Antibody variants against a DUF448 domain-containing protein

The target, a DUF448 domain-containing protein from Dietzia, presents helices and loops in which charged side chains lie among leucines, threonines and cysteines. A binder must cover the nonpolar surface while compensating the polar groups it takes out of water.

Target sequence: MRVRHDQQQSAAEVRGPVRTCVGCRRRDSDSRLLRIVLDPRAAALSPDPGRRAVGRGAWVHRDQRCITTALDRKAFTRSLRITGNVSHDAISEVLETLSS

Starting antibody Fv: VH: QVQLVESGGGVVRPGRSLRLSCAASGFTLSDYYMNWVRQAPGKGLEWVAYISRSGIVKYYRDSVKGRFTISRDDSKNTLYLQMNSLRTEDTAVYYCAREPNPFDPDPNPQDGMDVWGLGTTVTVSS VL: DIVMTQSPLSLSVTPGEPASISCRSSQSVLMSSGDNDLDWYLQKPGHSPQLLIYLASNRASGVPDRFSGSGSGTEYTLKISRVEAEDVGVYYCMQSNLHPYTFGQGTKLEIK

Modelled complex:
Amino acid sequence: MRVRHDQQQSAAEVRGPVRTCVGCRRRDSDSRLLRIVLDPRAAALSPDPGRRAVGRGAWVHRDQRCITTALDRKAFTRSLRITGNVSHDAISEVLETLSS
Amino acid sequence: QVQLVESGGGVVRPGRSLRLSCAASGFTLSDYYMNWVRQAPGKGLEWVAYISRSGIVKYYRDSVKGRFTISRDDSKNTLYLQMNSLRTEDTAVYYCAREPNPFDPDPNPQDGMDVWGLGTTVTVSS
Amino acid sequence: DIVMTQSPLSLSVTPGEPASISCRSSQSVLMSSGDNDLDWYLQKPGHSPQLLIYLASNRASGVPDRFSGSGSGTEYTLKISRVEAEDVGVYYCMQSNLHPYTFGQGTKLEIK
């Protein structure tokens, strides 16, 4: 394990659906993660904080390091099986919100 | 063996431009996030700019936004800081510093700015 | 911006005695993943800064075990169990939880 200090404790106590953060690759309750989906009409990645969008989702902690890592690794598009160009503007806006 | 060396500093008048370079040796630059940090004479450390490994994510301190541009050329193992519209307040020693990605499965994980350059001096004066 | 406040700003220590430097952040620097994004750096006179402690409590490679870090949330402490002459310099805490990364004002450590 090659990580910053883990939250092993929380994994043992998680209730409800568990997803993997595409940034840090750790599992967590989906209540602690932000869901990202493809909006095919806009050709754009879109946050889905209400978790109401249909289709495949990618999950990430609301954390600058997790989101930045996911962008660097193209983890959103890979996890969503997107082969074309899509806008990441809405994800960049999430990062700016965290910075403010 | 692991080293960062800055260059391109000098004495310039306000409004002019300089381009700083930061040459990496002993490690692969593309494995790291990179930062510029500056220190005005007699003052503390001040973070300036950040670039992610792929270059997709960049951040700047507010006072340099629109004037400074961080970039990387991983084929030359070199980080850059383009400084336009320089002001007297930009006078400082400029350091580059590497920052590991803590979520990589690298065999020697560490966080923080673990290697700093030697610094290059920028003086902006009339 | 997260403001980092160090105390004291200057410290004069007899060799062999302990030293303690505190750092307070204006908001929590605890990541969602559970890590505290707080580093400590030492800048010796005439030198570049060097990393001492990362993630609040982990010693960087080559740092003597007389240095230790602790804390969580908004309050952090660097301790030197027995100060040596080579420990002279300015100590900075820095948060890397949110951009812009921000440093404390620095604590100058001198030998009595």

Binder residues are marked HC (heavy chain) or LC (light chain), and unmarked residues belong to the target. Numbering is sequential along each chain. All structures and effects on binding are computed judgments from a model of the interface, not measurements. Each trial alters the reference, the best design so far.

Trial 1. HC Y59L replaces a tyrosine that grazes Q64, L95 and E96, and HC P105Q a proline with no steady target contact. The pair is predicted to be very harmful. The variant cannot be placed reliably on the target; one possibility is that the proline helps shape CDR-H3.

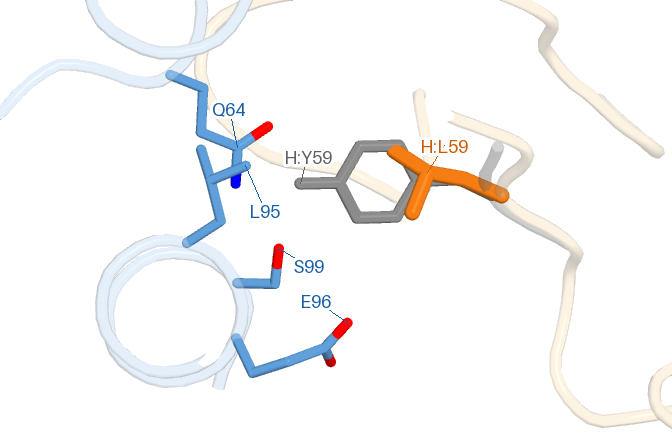
HC Y59L is laid onto the reference pose near Q64, L95, E96 and S99, with the old side chain gray, the new one orange and target residues blue. The close-ups each come from a single predicted structure, whose polar contacts are dashed; a bond that most other predictions lack is treated as absent in the text.

Trial 2. HC N108D changes a residue without lasting contact, while LC S33T changes a serine that makes a backbone hydrogen bond with R26. The variant scores below the reference. Its pose is uncertain, so the added charge and the added branching both remain suspects.

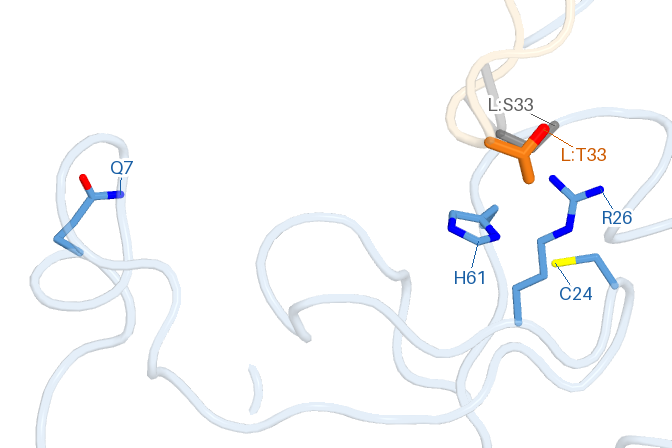
LC S33T is shown with Q7, C24, R26 and H61.

Trial 3. HC Y33L removes a tyrosine that rests on T68 and hydrogen-bonds to T69. LC S32G removes a serine that touches H61 and makes a backbone hydrogen bond with D63. Together they are predicted to be harmful. No dependable pose results, but leucine lacks the tyrosine's hydroxyl, and glycine may loosen CDR-L1.

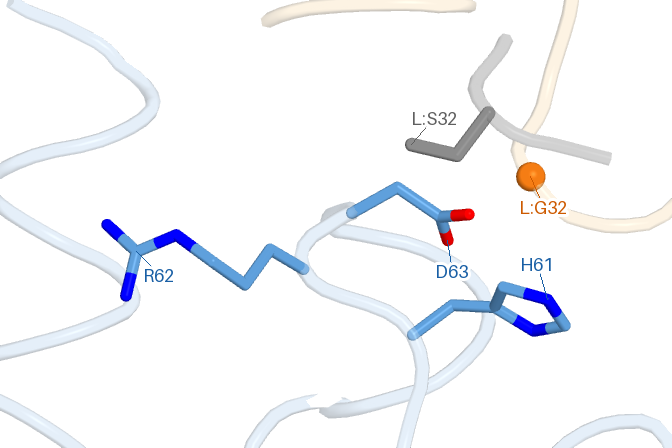
LC S32G is shown beside H61, R62 and D63.

Trial 4. HC Y59V shortens the tyrosine bordering Q64, L95 and E96, and LC N58Q lengthens a residue with no steady contact. The result scores far below the reference. Without a trustworthy pose, contacts cannot explain the loss.

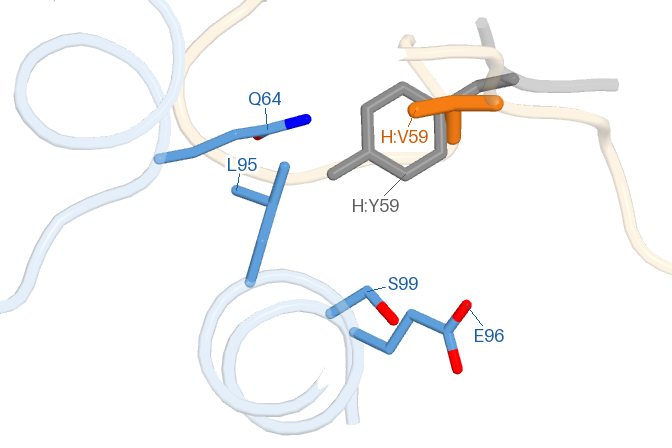
HC Y59V is shown near Q64, L95, E96 and S99.

Trial 5. HC D104E extends an aspartate that just reaches R73. LC D35K reverses the charge of one that lies against R4 and H5 and forms a salt bridge with R4. The pair is predicted to be helpful and becomes the reference. HC E104 bridges to R25 and R73, whereas LC K35 has no steady partner. Elsewhere, HC R53 gains a salt bridge with D72, and LC S33 meets C24. Glutamate's reach could explain the gain, as could releasing CDR-L1 from R4.

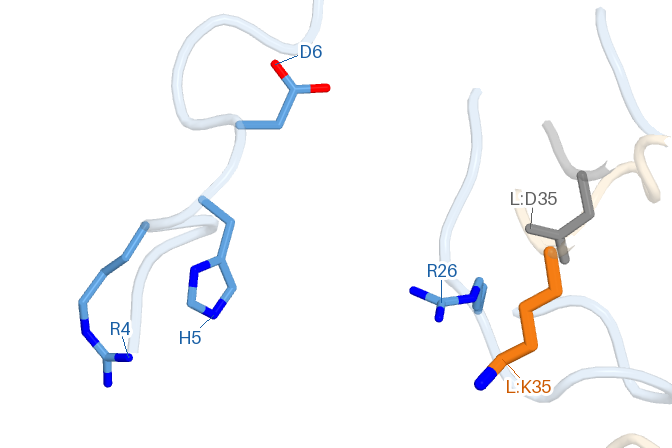
LC D35K is shown with R4, H5, D6 and R26.

Trial 6. LC S32D puts a charge where serine touches H61 and hydrogen-bonds to D63, and LC Y101P replaces a tyrosine without steady contact. The prediction is that they are very harmful. No reliable pose emerges; aspartate may repel D63, and proline may distort CDR-L3.

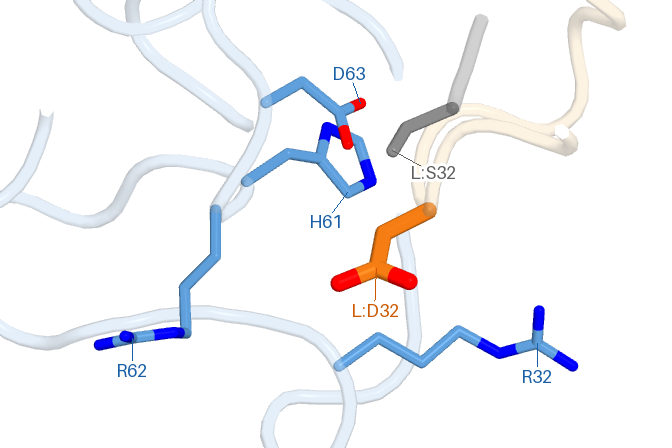
LC S32D is shown with target residues R32, H61, R62 and D63.

Trial 7. HC F103V removes a ring nestled among G23, C24, R65, C66 and T69. LC L98W enlarges a leucine touching Q64 and target L98. This variant falls far below the reference and has no convincing pose. Valine probably underfills the ring's site, while tryptophan may crowd its neighbors.

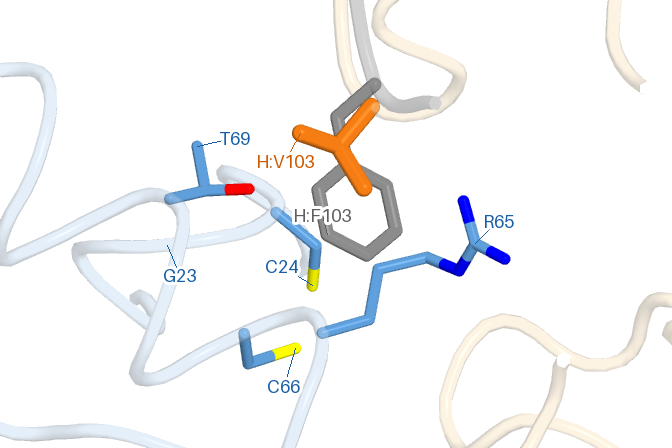
HC F103V is shown among G23, C24, R65, C66 and T69.

Trial 8. HC R53L removes an arginine salt-bridged to D72, and HC F103R replaces the ring lying against C24, R65 and their neighbors. The combination is predicted to be very harmful. Its placement is uncertain, but losing an ion pair and adding positive charge beside R65 are both plausible costs.

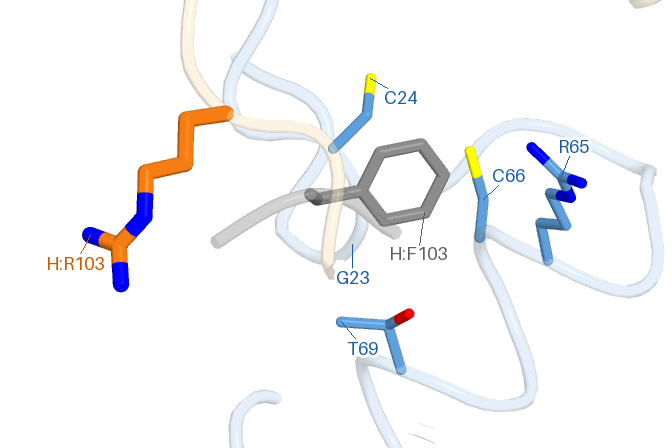
HC F103R is shown among G23, C24, R65, C66 and T69.

Trial 9. HC E99Q neutralizes a glutamate paired with R65, and HC E104D restores the starting aspartate where glutamate bridges to R25 and R73. The variant scores above the reference and replaces it. HC Q99 only brushes R65, and HC D104 keeps the R73 bridge alone. HC N101 gains a hydrogen bond to T69, while LC H99 loses its packing against Q64. Because HC D111 and LC D37 also serve R65, a third acid may cost more to bury than it returns.

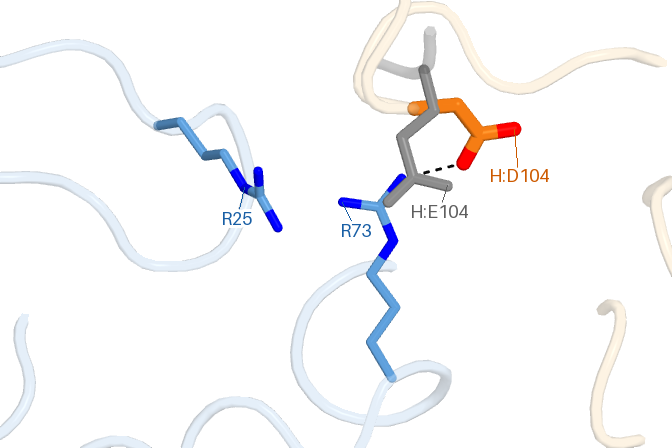
HC E104D is shown with R25 and R73.

Trial 10. HC Y59L replaces the tyrosine now skimming Q64, L95 and S99, and LC D37I removes a salt bridge to R65. These mutations are predicted to be helpful, and both are carried forward. HC L59 packs against Q64, while LC I37 hardly reaches R65. HC Y50 gains contact with T68, HC V57 meets L71, and HC K65 pairs with E96, although Q64 loses packing from LC L98 and a hydrogen bond from LC H99. The smaller leucine may let the heavy chain settle closer. Its different fate in trial 1 could reflect HC P105Q or the earlier background.

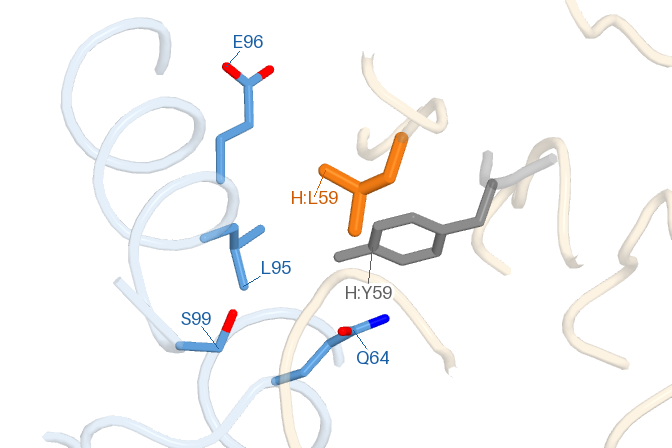
HC Y59L is shown near Q64, L95, E96 and S99.

Trial 11. HC L59Y returns tyrosine to the position against Q64. HC F103Y adds a hydroxyl to the ring contacting C24, R65, C66 and T69. The pair scores below the reference. HC Y103 keeps those contacts, but HC Y59 touches the target only lightly. HC Y33 trades T69 for D72 as its hydrogen-bond partner, and the light chain gains contacts with D63 and Q64. Losing the HC Y50 packing and the HC K65 salt bridge may outweigh these gains.

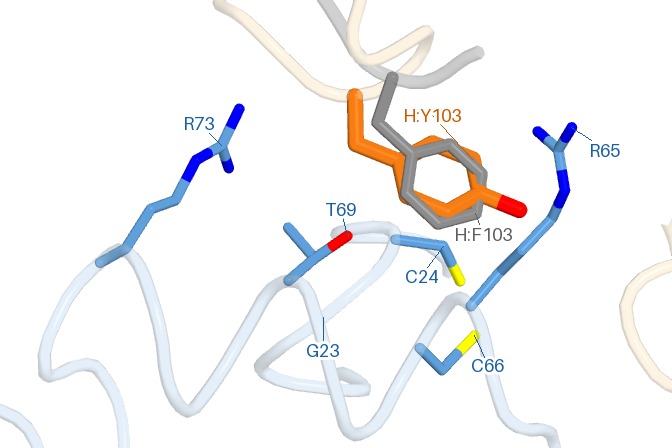
HC F103Y is shown with G23, C24, R65, C66, T69 and R73.

Trial 12. HC D111E lengthens the remaining acid paired with R65, and LC S32R enlarges the serine against H61. The predicted effect is very harmful, leaving no credible pose. Arginine may not fit beside H61, or glutamate may misalign the salt bridge.

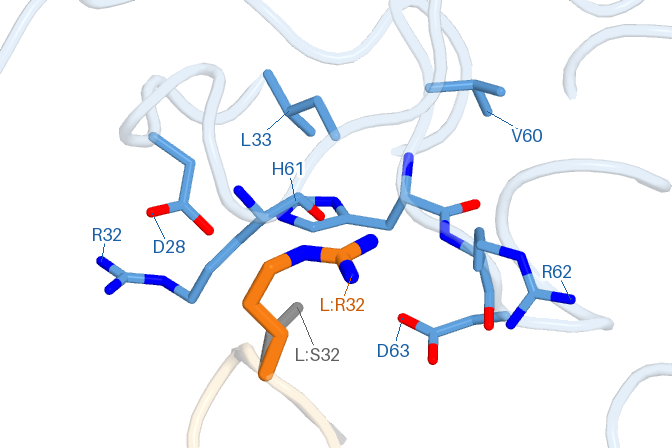
LC S32R is laid onto the reference pose near target residues including D28, R32, H61, R62 and D63.

Trial 13. HC F103Y again alters the ring against C24, R65, C66 and T69, now with LC L98Y at a leucine touching target L98 and S99. This pairing is predicted to be harmful. Both tyrosines retain the old contacts, but HC L59 leaves Q64 and LC Q27 loses a hydrogen bond to the S99 backbone. Burying a hydroxyl at HC position 103 may be costly, though neither trial isolates it.

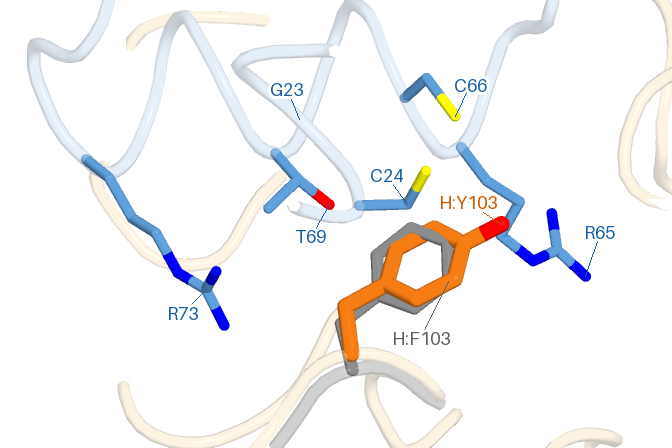
HC F103Y is shown amid G23, C24, R65, C66, T69 and R73.

Trial 14. HC L59Y changes the leucine against Q64, and LC M31L a methionine lying across D63 and R65. The variant scores far below the reference. LC L31 keeps both contacts and LC H99 gains packing with Q64, but HC P102 slips off R65. As in trial 11, HC Y59 makes only glancing contact, and the HC Y50 and HC K65 interactions vanish, suggesting that tyrosine hinders close seating.

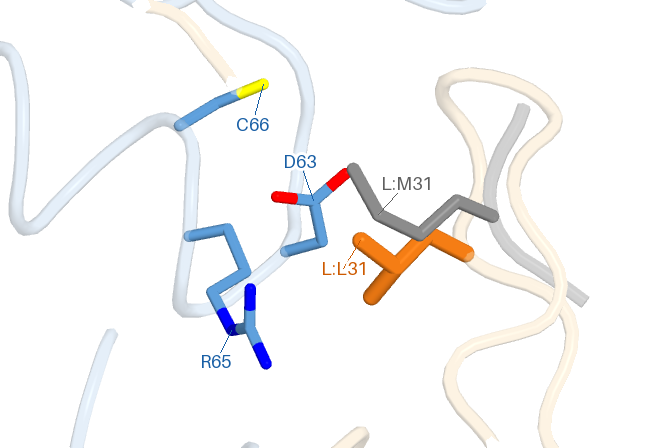
LC M31L is shown beside D63, R65 and C66.

Trial 15. HC I56Q replaces an isoleucine resting on L71 and H88, and LC N97T an asparagine that grazes D63, Q64 and R65. The two are predicted to be very harmful. HC Q56 scarcely meets L71, and LC T97 only brushes Q64. Despite gains elsewhere, including an HC R53 bridge to D72, HC V57 leaves L71, HC Y50 leaves T68 and HC K65 leaves E96. A polar amide is probably a poor cover for L71.

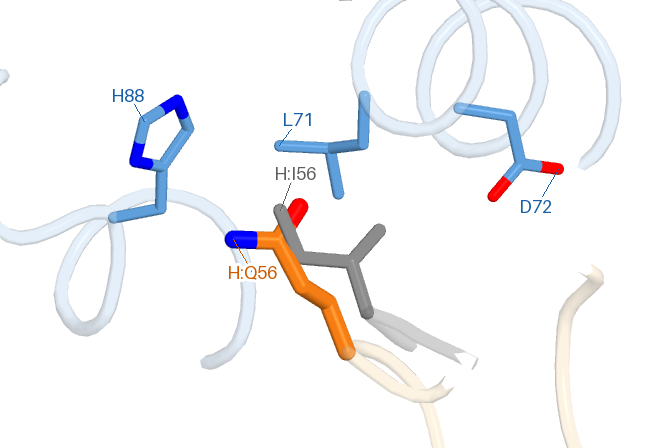
HC I56Q is shown with L71, D72 and H88.

The best design overall comes from trial 10. It carries HC Y59L, HC E99Q, LC D35K and LC D37I and scores far above the start, with a moderately confident predicted interface.

Final sequence: VH: QVQLVESGGGVVRPGRSLRLSCAASGFTLSDYYMNWVRQAPGKGLEWVAYISRSGIVKLYRDSVKGRFTISRDDSKNTLYLQMNSLRTEDTAVYYCARQPNPFDPDPNPQDGMDVWGLGTTVTVSS VL: DIVMTQSPLSLSVTPGEPASISCRSSQSVLMSSGKNILDWYLQKPGHSPQLLIYLASNRASGVPDRFSGSGSGTEYTLKISRVEAEDVGVYYCMQSNLHPYTFGQGTKLEIK

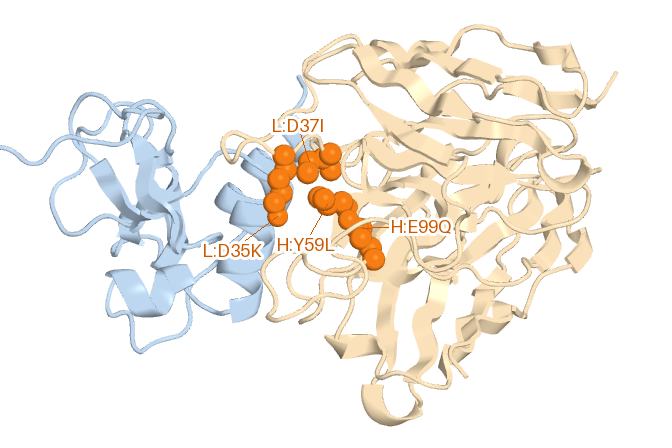
The final complex shows the target in pale blue, the binder in pale orange and side chains that differ from the start as orange spheres.

The predictions favor nonpolar cover for this target's helices: phenylalanine at HC 103 against C24, R65, C66 and T69, isoleucine and valine at HC 56 and 57 over L71, and, in the final background, leucine at HC 59 against Q64. Polar contacts surround these, from HC Y33 to T69, HC S52 and HC S54 to D72, and HC D104 to R73. For R65, the favored arrangement is a single aspartate at HC 111, with neutral residues at HC 99 and LC 37. The predictions also favor keeping methionine at LC 31, serine at LC 32 and leucine at LC 98. They argue against smaller, charged or hydroxylated replacements at HC 103, a polar residue at HC 56, and charge or glycine at LC 32. Since every trial pairs two mutations, each single-position preference remains an inference.